Residue replacements in a minibinder against a Hafnia paralvei leucine-rich repeat protein

The target is a leucine-rich repeat domain-containing protein from Hafnia paralvei.

Target sequence: MLLHQRTSSSSSQSNTRFLNLDNQQLECLDGIELNASLMGLSIYNNQLSSYPEQIGMLSELQVLNISCNQMTKIPDSIGQLRALEMLDLGHNRLSELPDTMGKLTQLIYLYLSNNSLTDIPATFSALRNLRYLNITDNHLTAIPEAVFAMSALEELRLYTTKYPFLQKKLAN

Starting minibinder sequence: MEELTIKFKPNGEVKVYLGEYTPTKEPYKKLNSIEEALEFVPEFSKVDPDKAEILKRVLENKLQ

In silico complex, binder last:
């Protein structure tokens, strides 16, 4: 389930705590000012090939949607976003995730679907507040053990260990 | 067939879905409690032992 909420104004307007940069064909965030007090940022459906390091300054960020981009790596610095409650990295080109994502202990929603992940960091066992996890449509070769420590889960979506067979059939 | 979705409802129900999930999809199995879901695991294992093991371990974690 992708977070495509209208993030814009309620009736009050001028509230700059949420910035929506969806669907703007962005290749980077150069020249875009990010208010350090942002609580929400969406860069859904752009052309980012790299994680924008400018996001690391957003220490109050609770919602981050950078799904539907072209990113191949998430740097360790994502672990600095300690207030995150929702993170959507779906529909990218990620093959691995940094161990520092285990520091995001406020996460309630984590969407990782439609990437090329072959492993899930063991540090994800620290995500004890996670209620919604989607790791479908990846290349996982084993059941992610960290999932079994996520005692708050209300919804879990994943493929079984049978995925390696399908991956072999899809090879070029 | 490849996807497993497990939902834990506030009323104690456990819903198990097989295959691509959509919001209107009917559950493969609906169970009224964690305990009832654990009793279902052996029957599920006859159909899909890998998914049954996942369900079992997630259920056991909820009973902690």
């Amino acid at each position: 389930m992708l977070l495509h909420q209208r993030t814009s104004s309620s009736s009050s307007q001028s509230n700059t705590r949420f910035l929506n940069l969806d669907n703007q064909q962005l290749e980077c965030l150069d020249g875009i000012e990010l208010n350090a007090s942002l609580m929400g940022l969406s860069i859904y459906n752009n052309q980012l090939s790299s994680y924008p390091e400018q996001i690391g300054m957003l220490s109050e960020l609770q919602v981050l949607n950078i799904s539907c981009n072209q990113m191949t790596k998430i740097p360790d610095s994502i672990g600095q976003l300690r207030a995150l409650e929702m993170l959507d990295l779906g529909h990218n080109r990620l093959s691995e995730l940094p161990d520092t994502m285990g520091k995001l202990t406020q996460l309630i929603y984590l969407y990782l679907s439609n990437n090329s992940l072959t492993d899930i960091p063991a540090t994800f066992s620290a995500l004890r507040n996670l209620r919604y996890l989607n790791i479908t449509d990846n290349h996982l070769t084993a059941i992610p053990e960290a999932v079994f420590a996520m005692s708050a889960l209300e919804e879990l979506r994943l493929y079984t260990t049978k995925y390696p067979f399908l991956q072999k059939k899809l090879a070029n | 067939m490849e996807e497993l979705t497990i939902k834990f409802k506030p009323n104690g129900e456990v819903k198990v879905y097989l295959g691509e999930y959509t919001p209107t999809k009917e559950p493969y199995k609906k169970l009224n409690s964690i305990e009832e879901a654990l009793e279902f695991v052996p029957e599920f294992s006859k159909v899909d032992p890998d998914k049954a093991e996942i369900l079992k371990r997630v259920l056991e974690n909820k009973l902690q």

All structures and effects on binding described here are computed predictions, and none has been measured.

1. The first mutant combines L4E and T5W, and its predicted affinity is far lower than that of the starting design. Both positions lie in the binder's first strand, where L4 makes a backbone hydrogen bond with target L158 and T5 rests against target R157. The mutant cannot be placed reliably on the target, so its contacts are unknown. A charge beside a target leucine may be costly, and tryptophan may crowd the paired strands, but the two effects cannot be separated. The starting design remains the running best.

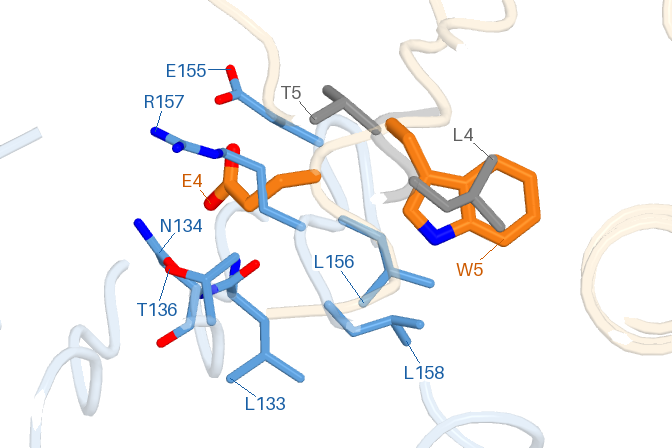
L4E and T5W laid onto the earlier design's pose, with old side chains gray, new ones orange, and target residues, including L156, R157 and L158, blue. Dashes in these pictures mark polar contacts in a single prediction; the description keeps to bonds found in a majority of the models.

2. With E3W and N61D, the mutant comes out far behind in the prediction. Binder E3, in the first strand, touches target T136 and forms a salt bridge with target R157. Binder N61, in the second helix, hydrogen-bonds to the backbone of target F148 and lies against target S151. No dependable pose emerges for the mutant. Tryptophan cannot keep the salt bridge, and aspartate lacks the amide with which asparagine donates hydrogen bonds, so either replacement could contribute.

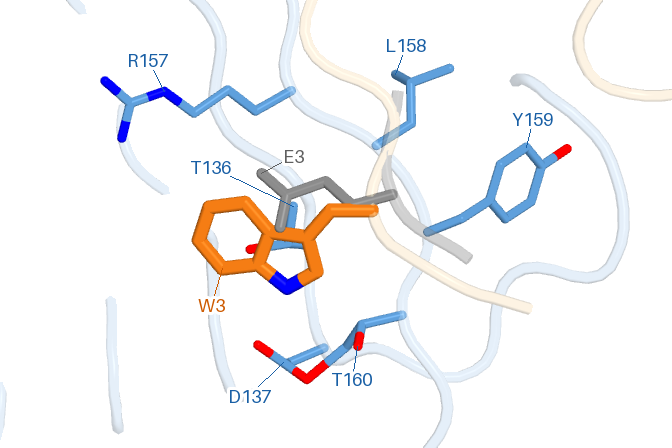
E3W near target T136, R157 and Y159.

3. The pair F8Y and Y21F is predicted to be severely damaging. In the running best, strand residue F8 meets target E154 through both packing and a backbone hydrogen bond, while binder loop residue Y21 leans on target R157. One ring gains a hydroxyl and the other loses one. The old contacts do not explain so large an effect, and the new arrangement is too uncertain to read.

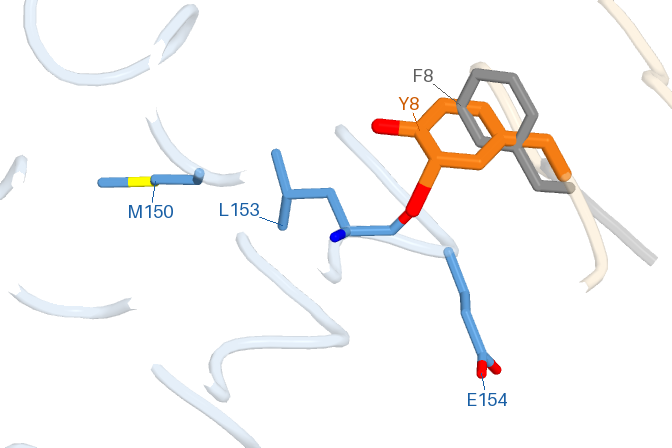
F8Y beside target M150, L153 and E154.

4. T24E leaves predicted affinity about the same. This binder loop position makes no lasting contact with the target as either threonine or glutamate, which probably explains why the added charge matters little. The replacement is not carried forward.

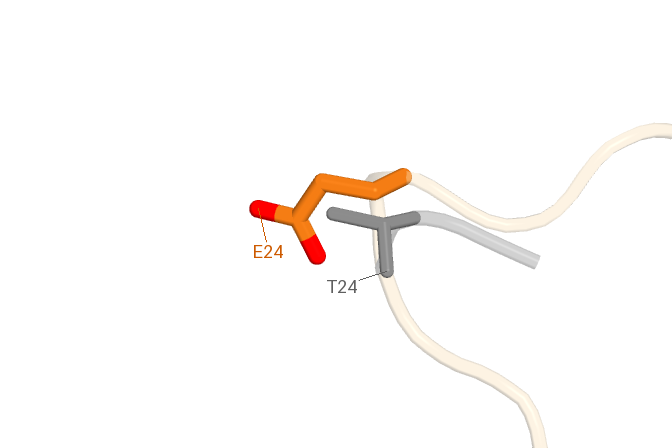
T24E, with no target residue near enough to be drawn.

5. E3I alone gives a poorer predicted binder. Isoleucine offers a nonpolar surface where glutamate meets target T136, but it has no charge to pair with target R157. The mutant's placement is unresolved, so we can only infer that a polar, negative side chain suits this spot better than a hydrophobic one. That reading also fits mutant 2, which contains E3W.

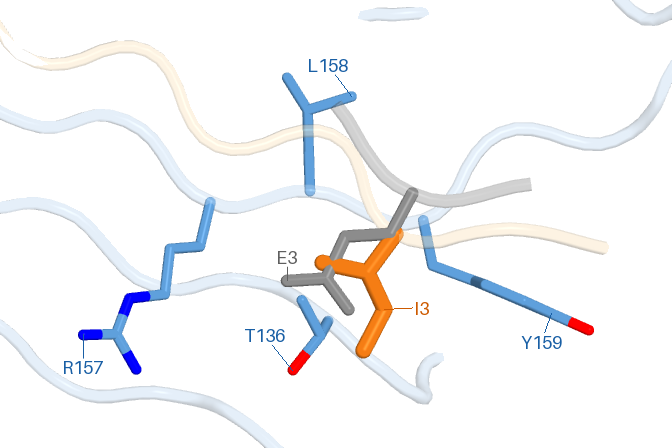
E3I with target T136, R157, L158 and Y159.

6. F8I is predicted to be tolerated, with no clear gain or loss. Isoleucine keeps the backbone hydrogen bond to target E154 but gives up the ring's packing against that residue. Elsewhere, binder M1 comes into contact with target T161. A main-chain bond can survive a change of side chain, and here the aromatic ring appears dispensable. The starting design is still the running best.

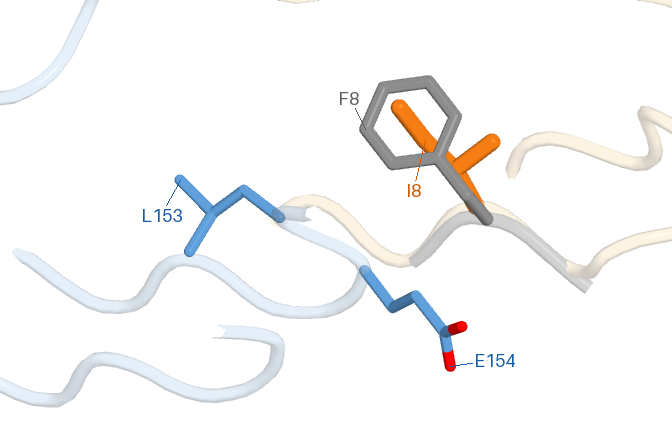
F8I next to target L153 and E154.

7. I54T is computed to be unfavorable. From the binder's second helix, I54 nestles against target I143 and L158, both hydrophobic. Threonine is smaller and brings a hydroxyl to a surface with little to offer it. Lost nonpolar packing is the likely cause, although there is no trustworthy structure of the mutant complex to confirm it.

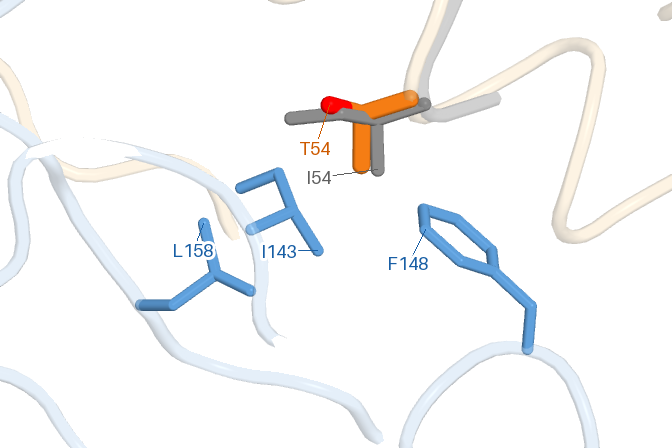
I54T among target I143, F148 and L158.

8. When I54M is combined with N61S, predicted affinity is lower. Methionine remains hydrophobic, but it is longer and more flexible than the isoleucine that fits against target I143 and L158. Serine is shorter than asparagine and may not reach the backbone of target F148. With two replacements and an uncertain binding mode, the loss cannot be assigned to either.

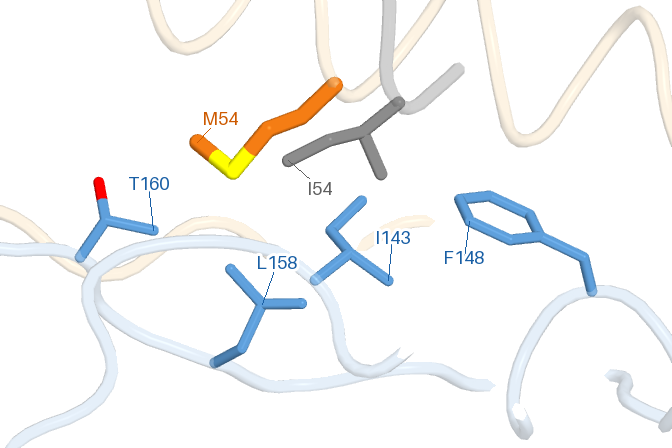
I54M with target I143, F148, L158 and T160.

9. The mutant carrying E2G, S45A and N61A comes out ahead in the prediction. At binder loop position 2, glycine loses the glutamate's contact with target Y159 but retains the backbone hydrogen bond to target T160. Position 45, in the binder's first helix, has no persistent target contact before or after. Binder A61 gives up the hydrogen bond to target F148 and only grazes that residue and target S151. These contacts do not account for the gain. Alanine's preference for helices may help, but no replacement is tested alone. All three are carried forward in the new running best.

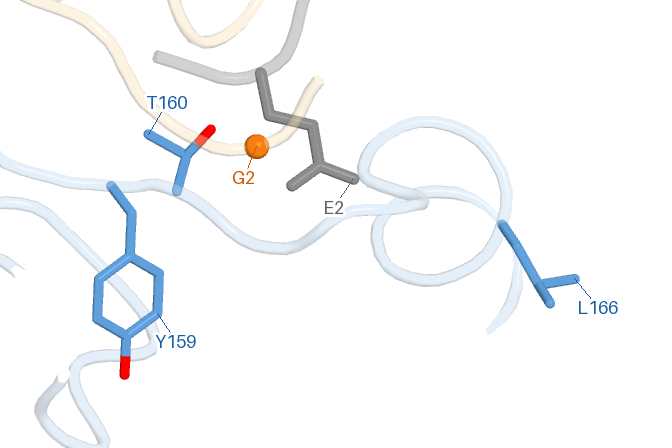
E2G near target Y159, T160 and L166.

10. Adding L4E, K51E and V58I produces a much poorer predicted binder. In the running best, L4 both hydrogen-bonds to and packs against target L158. On the binder's second helix, K51 brushes target T160 and V58 sits against target F148. The mutant has no reliable pose. L4E now appears in two large losses, which suggests that a charge fits badly beside target L158, though it has companions both times.

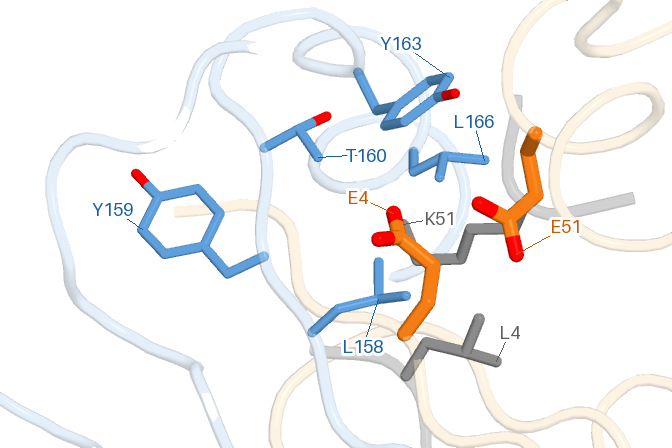
L4E and K51E with target L158, T160, Y163 and L166.

11. I54V is computed to be roughly neutral. Valine, one carbon smaller, still touches target I143 but no longer reaches target L158. Compare threonine in mutant 7, which has nearly the same shape and lowers predicted affinity. Although the backgrounds differ, the contrast suggests that nonpolar character matters more here than the extra carbon. The running best keeps I54.

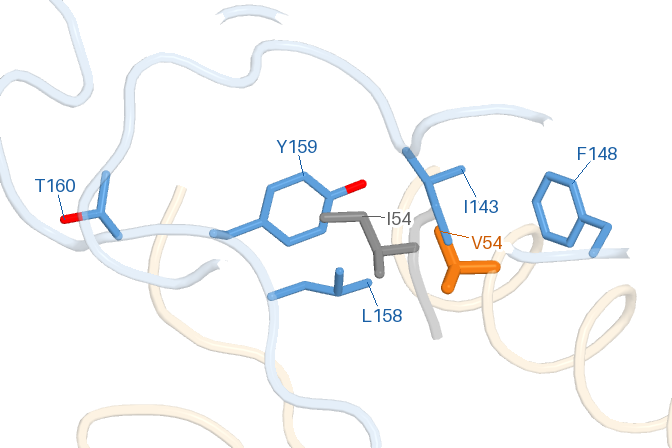
I54V facing target I143, F148 and L158.

12. With R57L, predicted affinity is far lower. R57, on the binder's second helix, does two jobs: it forms a salt bridge with target E145 and lies against target F148. Leucine could in principle meet the aromatic ring, but it has neither arginine's reach nor its charge. The mutant's contacts cannot be established, yet this single replacement points to arginine, probably through its salt bridge, as an important anchor.

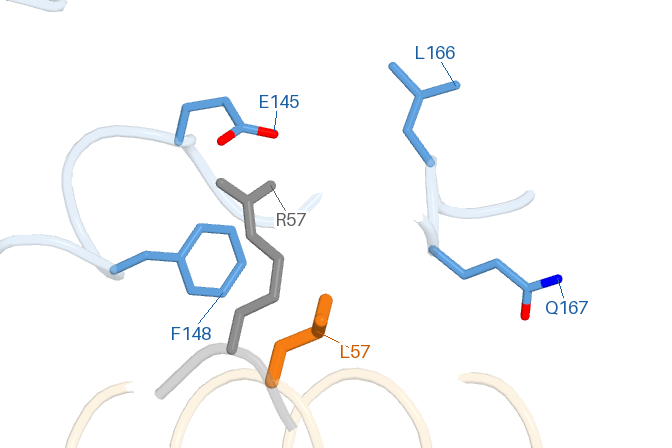
R57L with target E145, F148, L166 and Q167.

13. Together, F8I, K9E and A61N come out behind in the prediction. Binder I8 keeps the backbone bond to target E154, and neighboring strand position 9 has no regular target partner as lysine or glutamate. The restored N61 hydrogen-bonds to the backbone of target F148 and M150 and touches target S151, so more hydrogen bonds do not guarantee higher predicted affinity. Since F8I is neutral in mutant 6, suspicion falls on the charge reversal or the loss of the helical alanine, but the contacts do not settle it.

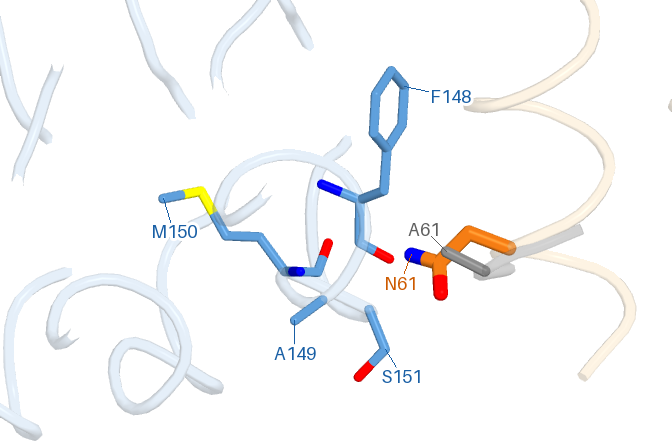
A61N beside target F148, A149, M150 and S151.

14. The combination of G2T, E3L and Q64R is computed to be strongly unfavorable. Beforehand, binder G2 bonds through its backbone to target T160, binder E3 engages target T136 and R157, and the binder's terminal Q64 has no stable contact. Afterward, the binder's position on the target is uncertain. This is another loss involving a hydrophobic residue at position 3, although threonine could also restrict a backbone conformation that glycine allows.

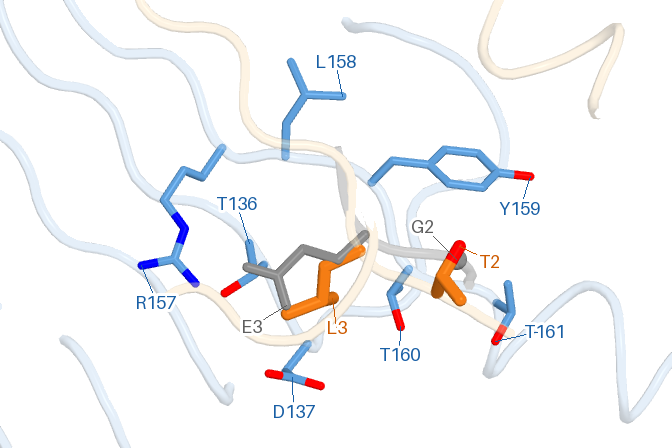
E3L and G2T near target T136, R157, Y159 and T160.

15. F8I paired with K51A gives a better predicted binder. Once again, binder I8 preserves the backbone bond to target E154 without the ring's packing. Binder A51 loses the lysine's faint contact with target T160. No new contact explains the improvement. The neutral result for F8I in the starting design hints that K51A contributes, perhaps by steadying the second helix, but it is not tested alone. Both replacements enter the running best.

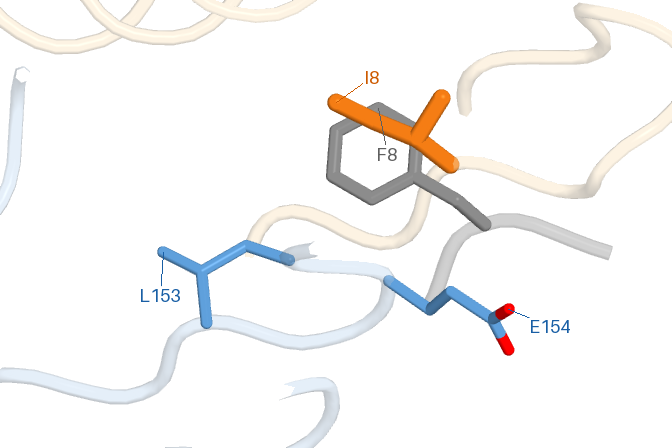
F8I alongside target L153 and E154.

16. D50V is predicted to be advantageous. Aspartate at this position in the binder's second helix forms a salt bridge with target K162. Valine gives that up and settles against target T160 and the target helix residues L166, Q167 and L170. Binder E53 also gains a contact with target L170. Covering the two leucines probably repays the loss of the charge pair, since exposed salt bridges must compete with water. The replacement is kept.

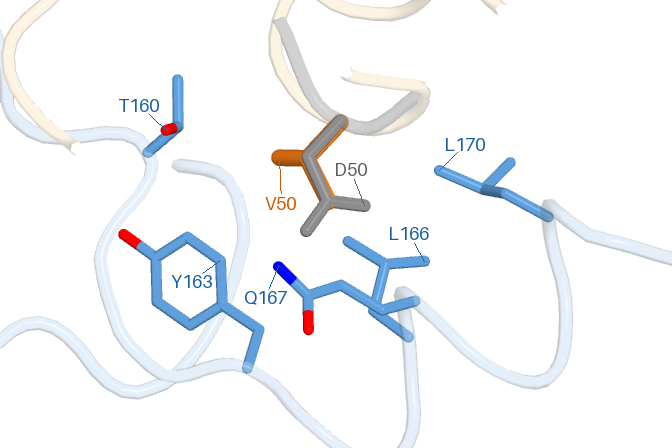
D50V, with the old binder laid onto the new pose, among target T160, L166, Q167 and L170.

The best design overall carries E2G, F8I, S45A, D50V, K51A and N61A. Its predicted affinity is far higher than that of the starting design, and its interface is modelled with confidence.

Final sequence: MGELTIKIKPNGEVKVYLGEYTPTKEPYKKLNSIEEALEFVPEFAKVDPVAAEILKRVLEAKLQ

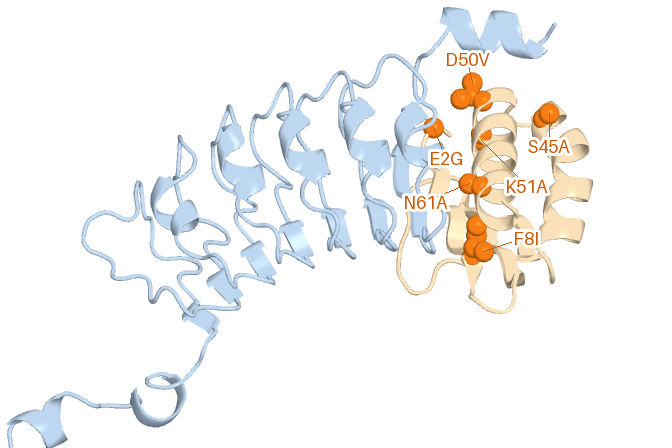
The whole final complex, with the target pale blue, the binder pale orange, and side chains that differ from the start shown as orange spheres.

For this target, the predictions favor a binder that pairs a strand with the target's strand and lays a helix over the neighboring hydrophobic surface. Binder G2, L4, I6 and I8 make backbone hydrogen bonds with target T160, L158, L156 and E154, respectively. Glycine suffices at position 2, and position 8 accepts isoleucine or phenylalanine. Leucine is the supported choice at position 4 and glutamate at position 3, although in the final model E3 touches target T136 and Y159 without its earlier salt bridge. Binder T5 and Y21 rest against target R157, and binder K7 against target E155.

Along the binder's second helix, the predictions favor valine at position 50 for target L166 and L170, isoleucine or valine at 54 for target I143, and arginine at 57 for target E145 and F148. Binder V58 adds packing against target F148, and binder K62 hydrogen-bonds to the backbone of target S151 and L153. Alanine is enough at binder positions 51 and 61.

The predictions argue against a hydrophobic residue at binder position 3, polar threonine at 54, and trading the arginine at 57 for leucine. Glutamate at position 4 also looks best avoided, although that evidence comes only from mutants with more than one replacement.